# Fitting a nanobody to NirD

A single tryptophan occurs in the sequence of NirD, the small subunit of nitrite reductase from Gordonia. It sits on a strand within our binding site, alongside other strands and loops bearing arginines, tyrosines and acidic residues. We follow a nanobody through mutations against this surface, numbering each chain sequentially rather than by an antibody scheme. None of these binders has been made or tested; structures and binding effects alike are computed.

Target sequence: MTVAARSTANEPADATTHPEAVPGQWVRACALADLAVGRGAGVLGPDFEQAALFRIPAVETDREAVVGRTRIYAIGNIDPFARAAVLSRGVTGDRAGEPTVASPLGKQVFSLRSGICLDDESMSVPSYAVRVVDDIVEVYFQRR

Starting nanobody: EVQLVESGGGLVQAGGSLRLSCVASGITYGFYFIAWYRQPPGNERDWVATIIQGQITYADSVKGRFTVSRDNAKNTLYLQMNSLEPEDTATYYCWDITDEIWGQGTLVTVSS

A model of the two together, with the target as the first chain:
Amino acid sequence: MTVAARSTANEPADATTHPEAVPGQWVRACALADLAVGRGAGVLGPDFEQAALFRIPAVETDREAVVGRTRIYAIGNIDPFARAAVLSRGVTGDRAGEPTVASPLGKQVFSLRSGICLDDESMSVPSYAVRVVDDIVEVYFQRR
Amino acid sequence: EVQLVESGGGLVQAGGSLRLSCVASGITYGFYFIAWYRQPPGNERDWVATIIQGQITYADSVKGRFTVSRDNAKNTLYLQMNSLEPEDTATYYCWDITDEIWGQGTLVTVSS
């Protein structure tokens, strides 16, 4: 056994010694097949953080993450106006090619790319990285 | 396979500016989740900035001095560093969040 060949060297002894570091983890959200096109799903991350996961039709020239002719976005699930975790149940759409979701409660529209409210740029929700590994959608949560 | 190559590092006086580049190749699934980190000599890597689609966030220590931009046609990410301080001396890395791939790094030395 060669002790110098540890594959788990990515586990630091004390992540709190990096005050500017943003450590995180990939969370398995759902099978890709279970994420309906044009619909959202809620994803519970560490410390009760909630993301809203959306699958949107892709255009042929799209250079963003494209899986099965669709794009997958994740933003915060909490509507900052209503203070309720409802954005996953919002109505998806677009504004001049920008993919969006409208809150089911207050109807405010958020960019799925930036998390910014397009109706009030002082308000936003977080954006989350997404990936598909072995047909499972995963969401990246920063540790707080 | 994804590969990341950083460039643009060098020696600069305090108060000066540099622009770093990170060129990505071999992208398997659209490359839109990437970060800048830096490793000061003898220390652990520190987070600098994260780009997630259209959302860009910065570490407090660099806000207002560093700006990230991206040229999607060239798969290139830039880090414009202004008002450099000796504490910014580090090897700068880009990191692909999706595939968890690090670049090789580019050294920035800020002289006092």

At the outset, the binder's CDR1 touches the target's Arg63, Glu64, Ala129 and Val130. CDR2 lies against Arg113, Ser114 and the loop around Ser127, while CDR3 meets Trp26, Arg131 and Tyr140. Mutations always refer to the binder.

## Trial 1: G54E + A59N

With G54E + A59N, the starting design is predicted to be outperformed as a binder. In CDR2, Glu54 keeps the glycine's backbone hydrogen bond to the target's Arg113 and adds side-chain packing against Arg113 and Ser114. Position 59 makes no lasting contact before or after. An acid beside an arginine is a plausible source of the gain, but the pose shifts and neither mutation is tried alone. Both are carried forward.

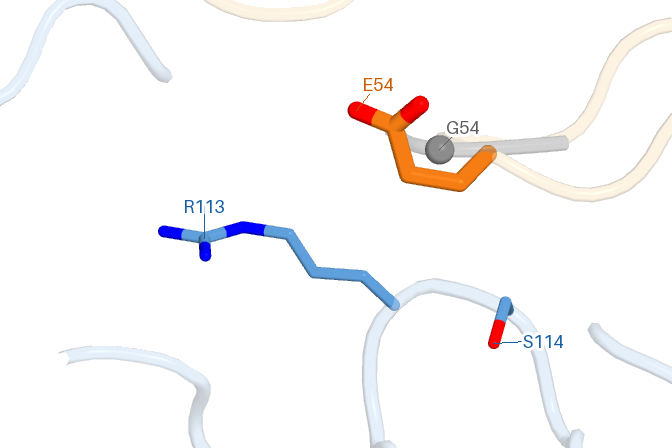
G54E beside the target's Arg113 and Ser114, with the old side chain gray, the new one orange and target residues blue. These views use one predicted model apiece and draw its polar contacts as dashes; the text follows the consensus of the predictions, so the two can differ.

## Trial 2: G30P

The G30P variant is predicted to bind about as well as the best design so far. In CDR1, Gly30 only grazes the target's Arg63 and Glu64, whereas proline rests against both and Ala65. The pose shifts, and the binder's Arg45 leaves the target's Ala21. Extra contact need not bring a net gain, and Gly30 stays.

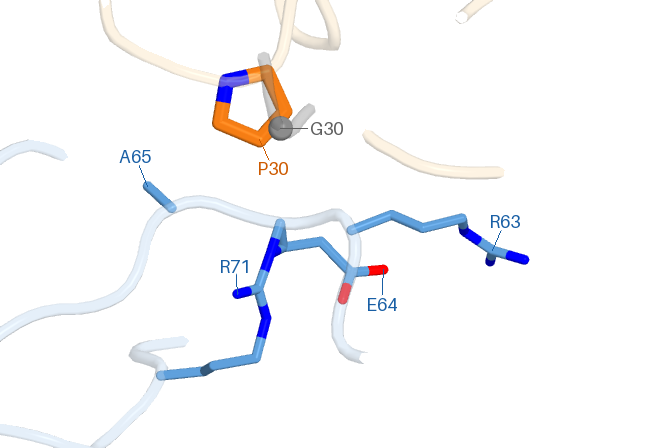
G30P with the target's Arg63, Glu64, Ala65 and Arg71.

## Trial 3: F33L + D99S

In this model, F33L + D99S appears to leave the binder far worse at binding NirD. Phe33 of CDR1 covers the target's Ala129 and Val130; leucine keeps Ala129 but trades Val130 for Glu64. In CDR3, Asp99 has no stable contact, and serine merely brushes the target's Arg6. As the pose moves, the binder's Gln55 also loses a hydrogen bond to Ser127. The broad ring may suit this nonpolar patch better, though the two effects cannot be separated. Neither mutation is kept.

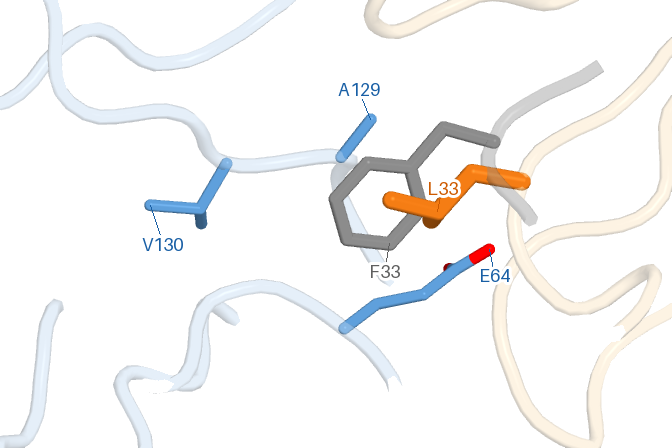
F33L with the target's Glu64, Ala129 and Val130.

## Trial 4: F31Y + Q53G

F31Y + Q53G may render the binder less potent than the best design so far, according to the prediction. CDR1 position 31 stays clear of the target with either ring. In CDR2, Gln53 leans on the target's Arg113, while glycine hardly reaches Ser127. The binder resettles, and its Phe33 slips off Val130. Losing the side chain at 53 is the likelier cause, although this pair cannot prove it. Both are dropped.

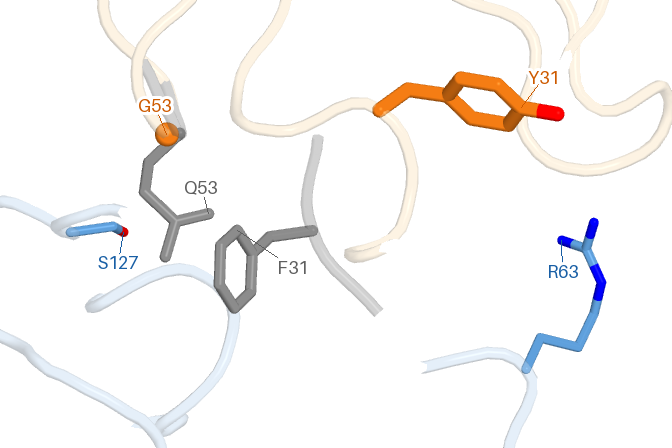
Q53G and F31Y with the target's Arg63 and Ser127, the old binder laid onto the new pose.

## Trial 5: Y29W

The binder with Y29W is expected to bind about as avidly as the best design so far. Tyr29 in CDR1 skims the target's Arg63, and tryptophan skims Arg63 and Glu64. A larger ring helps mainly when it can be buried, and this one apparently finds nowhere to settle. Tryptophan is not adopted.

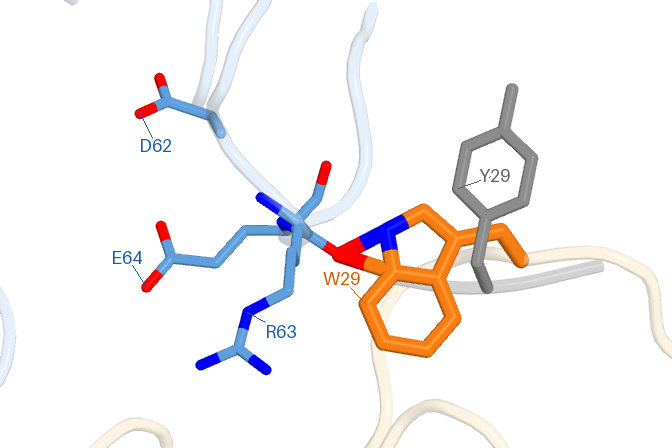
Y29W with the target's Asp62, Arg63 and Glu64.

## Trial 6: Q53R

If Q53R goes ahead, the predictions say the best design so far will be surpassed. Where glutamine simply packs against the target's Arg113, arginine also lies against Tyr73, forms a salt bridge with Glu64 and hydrogen-bonds to the backbone of Ile72. In the adjusted pose, the binder's framework residues Asn72 and Asn75 bond to the target's Arg63. Arginine's long reach and positive tip seem to outweigh its closeness to the like-charged Arg113. Q53R is carried forward.

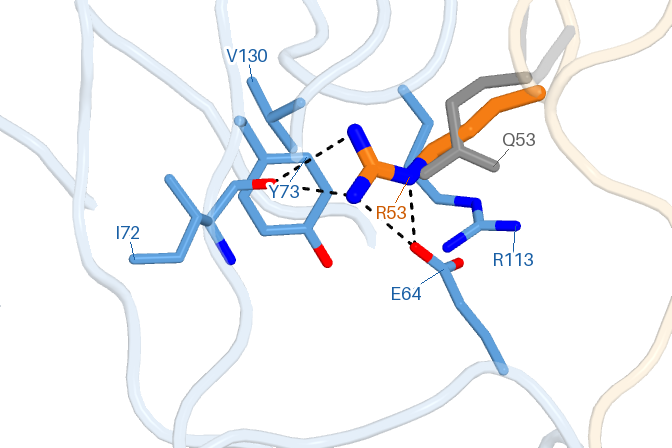
Q53R with the target's Glu64, Ile72, Tyr73, Arg113 and Val130.

## Trial 7: Y29N

The Y29N variant is a stronger predicted binder than the best design so far. Tyrosine only glances off the target's Arg63 and Ala65, while the compact asparagine sits against Ala65. Elsewhere, the binder's Glu54 is no longer close to the target's like-charged Glu98. Shedding a poorly buried ring may help, though these small contact changes do not fully explain the gain. Asn29 is carried forward.

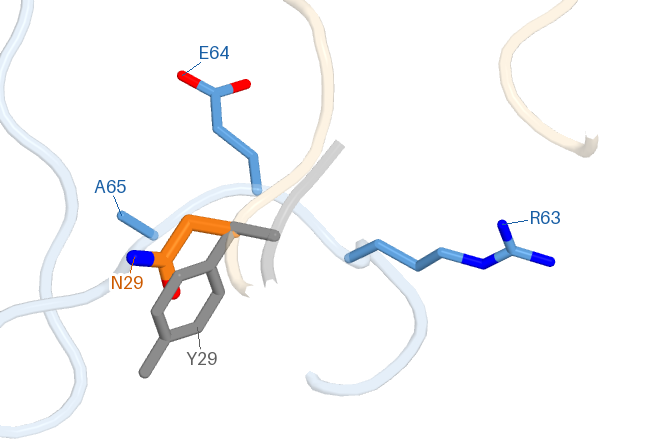
Y29N with the target's Arg63, Glu64 and Ala65.

## Trial 8: R53Y

R53Y appears, in this model, to make binding much weaker. Tyrosine packs against the target's Glu64, Tyr73 and Arg113, but arginine's salt bridge to Glu64 and hydrogen bond to Ile72 disappear. The pose changes too, pulling the binder's Trp47 off Gln142 and its Trp95 and Trp102 off Pro23. A rigid, neutral ring apparently cannot replace a flexible, charged chain here. Arg53 stays.

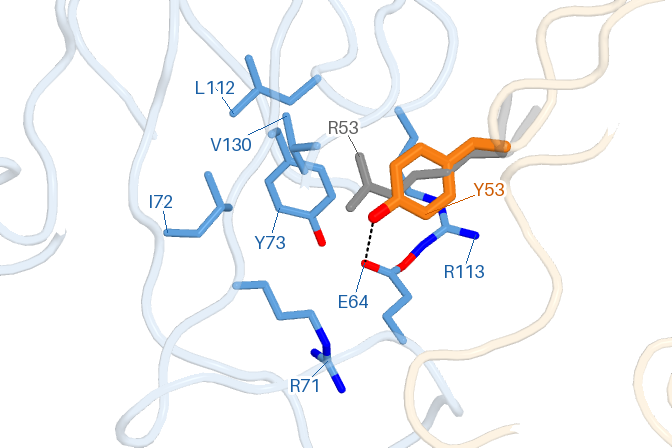
R53Y with the target's Glu64, Arg71, Ile72, Tyr73 and Arg113.

## Trial 9: Q55S

Q55S is predicted to leave the binder about as potent as the best design so far. Gln55 in CDR2 hydrogen-bonds to the target's backbone at Ser114, Val125 and Ser127, and packs against Ser114, Pro126 and Ser127. Serine retains only the packing on Ser114. Those bonds may add little on balance, perhaps because polar groups must give up water to form them. With nothing gained, Gln55 remains.

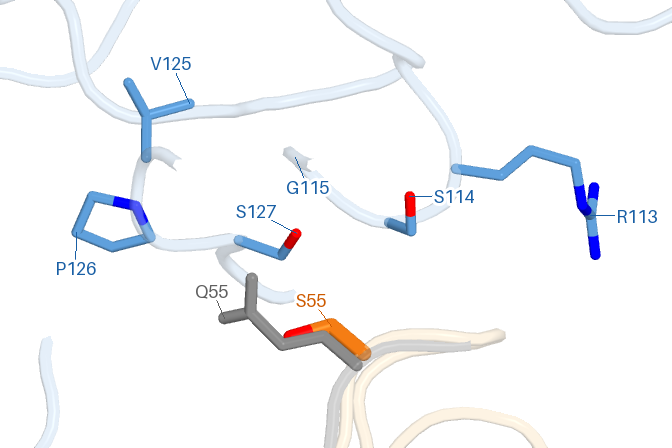
Q55S with the target's Ser114, Val125, Pro126 and Ser127.

## Trial 10: Q55H

The binder with Q55H should, by prediction, bind less avidly than the best design so far. Histidine touches the target's Ser114 and Ser127 but makes none of glutamine's hydrogen bonds, and the pose shifts. Since serine loses the same bonds without penalty, their absence is an insufficient explanation. More likely, a stiff ring fits poorly between these loops. Histidine is set aside.

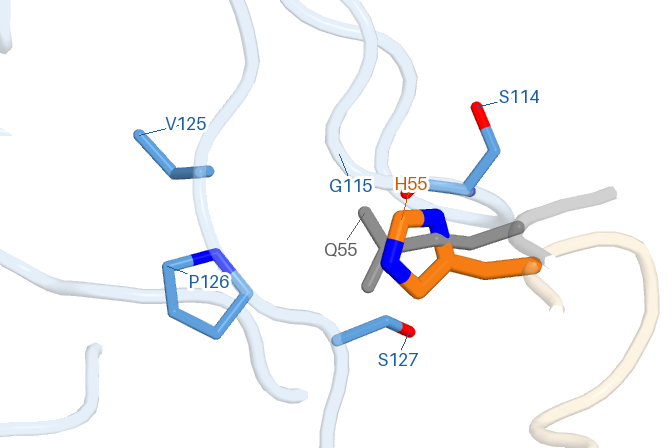
Q55H with the target's Ser114, Gly115, Val125, Pro126 and Ser127.

## Trial 11: G30A + I52Y

If G30A + I52Y goes ahead, the best design so far is predicted to remain by far the better binder. Ala30 loses glycine's faint touch on the target's Arg63. In CDR2, Ile52 lies along Ser127, Tyr128 and Ala129; tyrosine packs only on Ala129, while hydrogen-bonding to Glu64 and the backbone of Tyr128 and Ala129. The binder moves, taking its Phe33 off Val130 and its Trp47 and Thr50 off Gln142. Tyrosine's bulk may force this rearrangement, but G30A could contribute. Neither is retained.

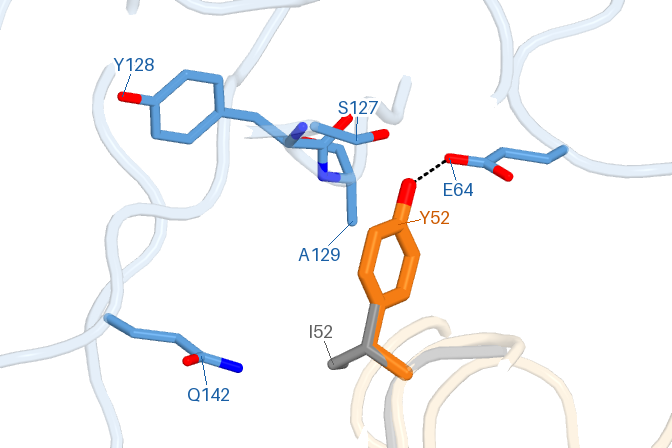
I52Y with the target's Glu64, Ser127, Tyr128, Ala129 and Gln142, the old binder laid onto the new pose.

## Trial 12: N29F + T98Q

The N29F + T98Q variant is predicted to be a weaker binder than the best design so far. Phe29 loosens asparagine's contact with the target's Ala65, echoing the earlier rings at this position. In CDR3, Gln98 preserves threonine's backbone hydrogen bond to Arg131 and adds packing there. The binder's Glu54 again approaches the target's Glu98. Restoring a ring at 29 plausibly costs something, but either mutation could be responsible, and both are discarded.

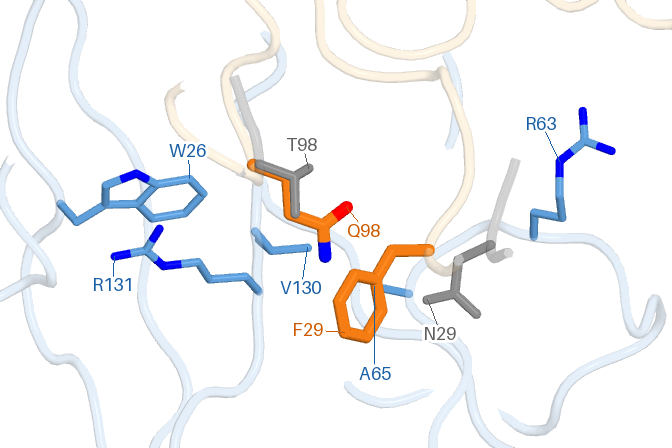
T98Q and N29F with the target's Trp26, Arg63, Ala65 and Arg131.

## Trial 13: N29G

In this model, N29G seems to leave binding no better or worse. Glycine gives up asparagine's packing on the target's Ala65 and only brushes the Arg63–Ala65 loop. This suggests that asparagine's advantage comes more from removing the tyrosine than from any contact of its own. Asn29 stays.

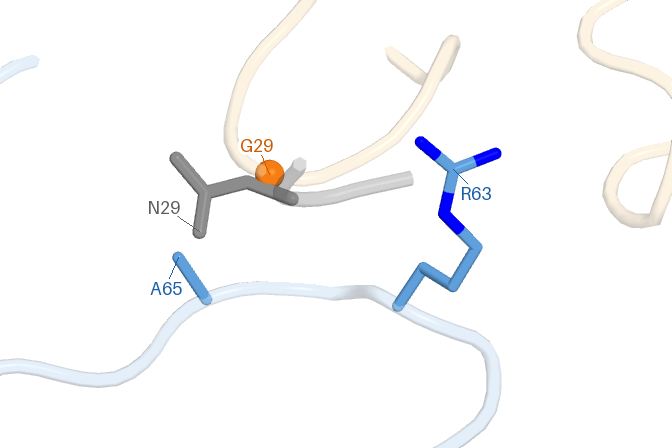
N29G with the target's Arg63 and Ala65.

## Trial 14: E100W

E100W may render the binder far less potent, the prediction suggests. Glu100 in CDR3 forms a salt bridge with the target's Arg131 and rests against Arg6 and Trp26. The variant yields no reliable bound structure, so its contacts are unknown. Tryptophan cannot supply the negative charge and needs much more room, and either could matter. Glu100 is retained.

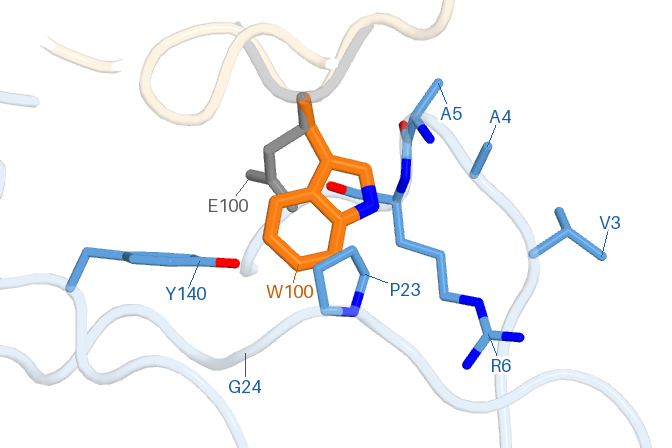
E100W laid onto the earlier design's pose, with target residues including Arg6, Pro23, Gly24 and Tyr140.

## Trial 15: N29S + W95E

With N29S + W95E, the binder is expected to bind less avidly than the best design so far. Ser29 trades packing on the target's Ala65 for light contact with Glu64 and Ala65. In CDR3, Trp95 lies against Pro23, whereas glutamate finds no steady partner, and the binder's Ile97 loses its backbone bond to Trp26. Aromatic rings pack well on proline, and position 29 tolerates even glycine, so W95E is the likelier cause, though it is not tried alone. Neither is kept.

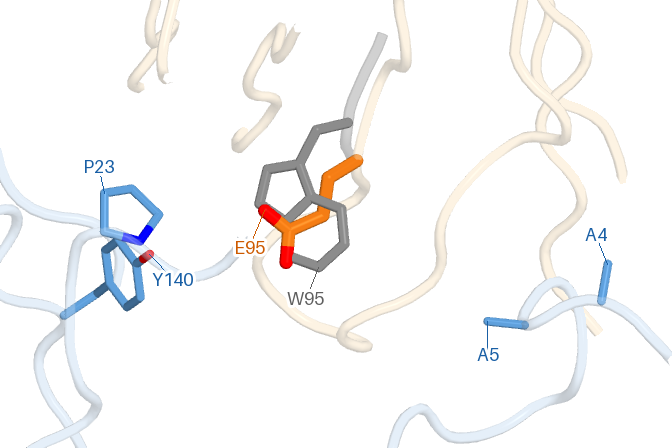
W95E with the target's Ala4, Ala5, Pro23 and Tyr140.

## Trial 16: T98H

If T98H goes ahead, the best design so far is predicted to stay the better binder. Threonine's backbone hydrogen bond to the target's Arg131 is lost, and histidine only grazes Trp26, Ala129, Val130 and Arg131. In the shifted pose, the binder's Phe33 leaves Val130 and its Ile52 leaves Ala129. A side chain can disturb a backbone bond, here perhaps because the ring displaces CDR3. Thr98 stays.

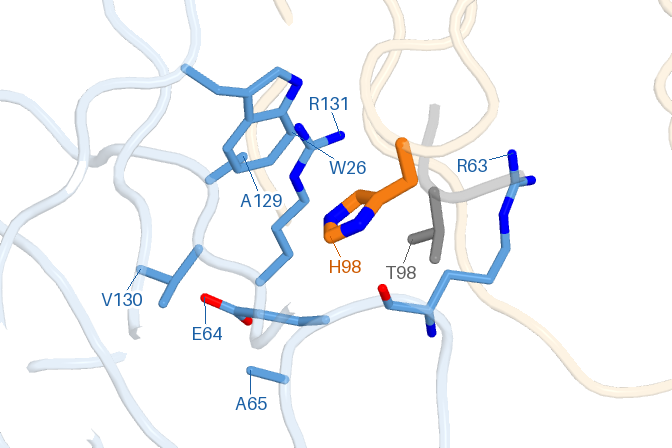
T98H with the target's Trp26, Ala129, Val130 and Arg131.

## Trial 17: R53E

The R53E variant is computed to be a weaker binder than the best design so far. Glutamate forms a salt bridge with the target's Arg71 and packs on Arg113, but sits near the acidic Asp62 and gives up arginine's links to Glu64, Ile72 and Tyr73. As the pose shifts, the binder's Glu54 also loses its salt bridge to Arg113. This region offers partners for either charge, which may explain why glutamate costs less than tyrosine. Arg53 is kept.

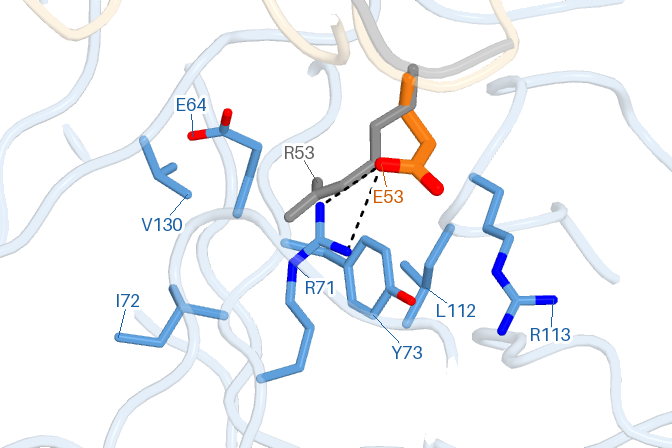
R53E with the target's Glu64, Arg71, Ile72, Tyr73 and Arg113.

## The resulting design

The best design overall comes from trial 7 and carries Y29N + Q53R + G54E + A59N. It is predicted to bind far better than the starting nanobody, with a confidently modelled interface.

Final nanobody: EVQLVESGGGLVQAGGSLRLSCVASGITNGFYFIAWYRQPPGNERDWVATIIREQITYNDSVKGRFTVSRDNAKNTLYLQMNSLEPEDTATYYCWDITDEIWGQGTLVTVSS

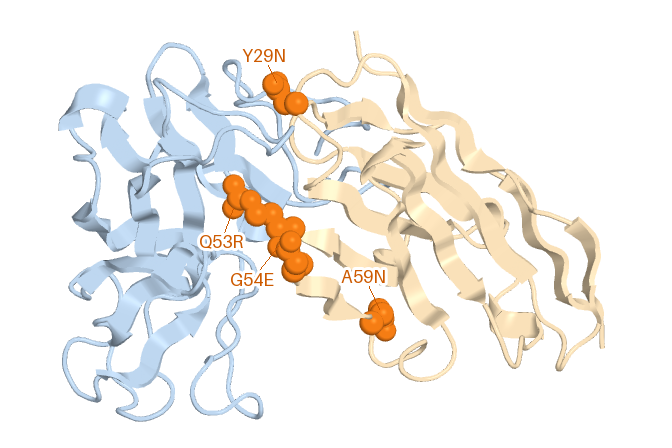
The final complex, with the target pale blue, the binder pale orange and side chains that differ from the start as orange spheres.

## What NirD wants from a binder

In CDR2, the predictions favor a long, positive side chain at 53, reaching the target's Glu64, Tyr73 and Ile72 backbone. Beside it, Glu54 pairs with Arg113, although its benefit is never separated from A59N. Position 55 accepts glutamine or serine.

In CDR3, they favor an acid at 100 facing the target's Arg131, and a compact threonine at 98 that preserves the backbone bond to the same residue. The binder's Ile97 packs against Trp26 and Tyr140 but is never varied.

Paired mutations give more tentative support to keeping the binder's Phe33 on Ala129 and Val130, Ile52 along Ser127–Ala129, and Trp95 on Pro23. At position 29, the predictions prefer a small residue such as asparagine or glycine to an aromatic one.

The changes to avoid are charge reversal at 53 and new rings at 53, 55, 98 and 100. Several weaker predicted binders gain local contacts while losing others across the interface, so the predictions favor side chains that find a partner without dislodging the rest of the binder.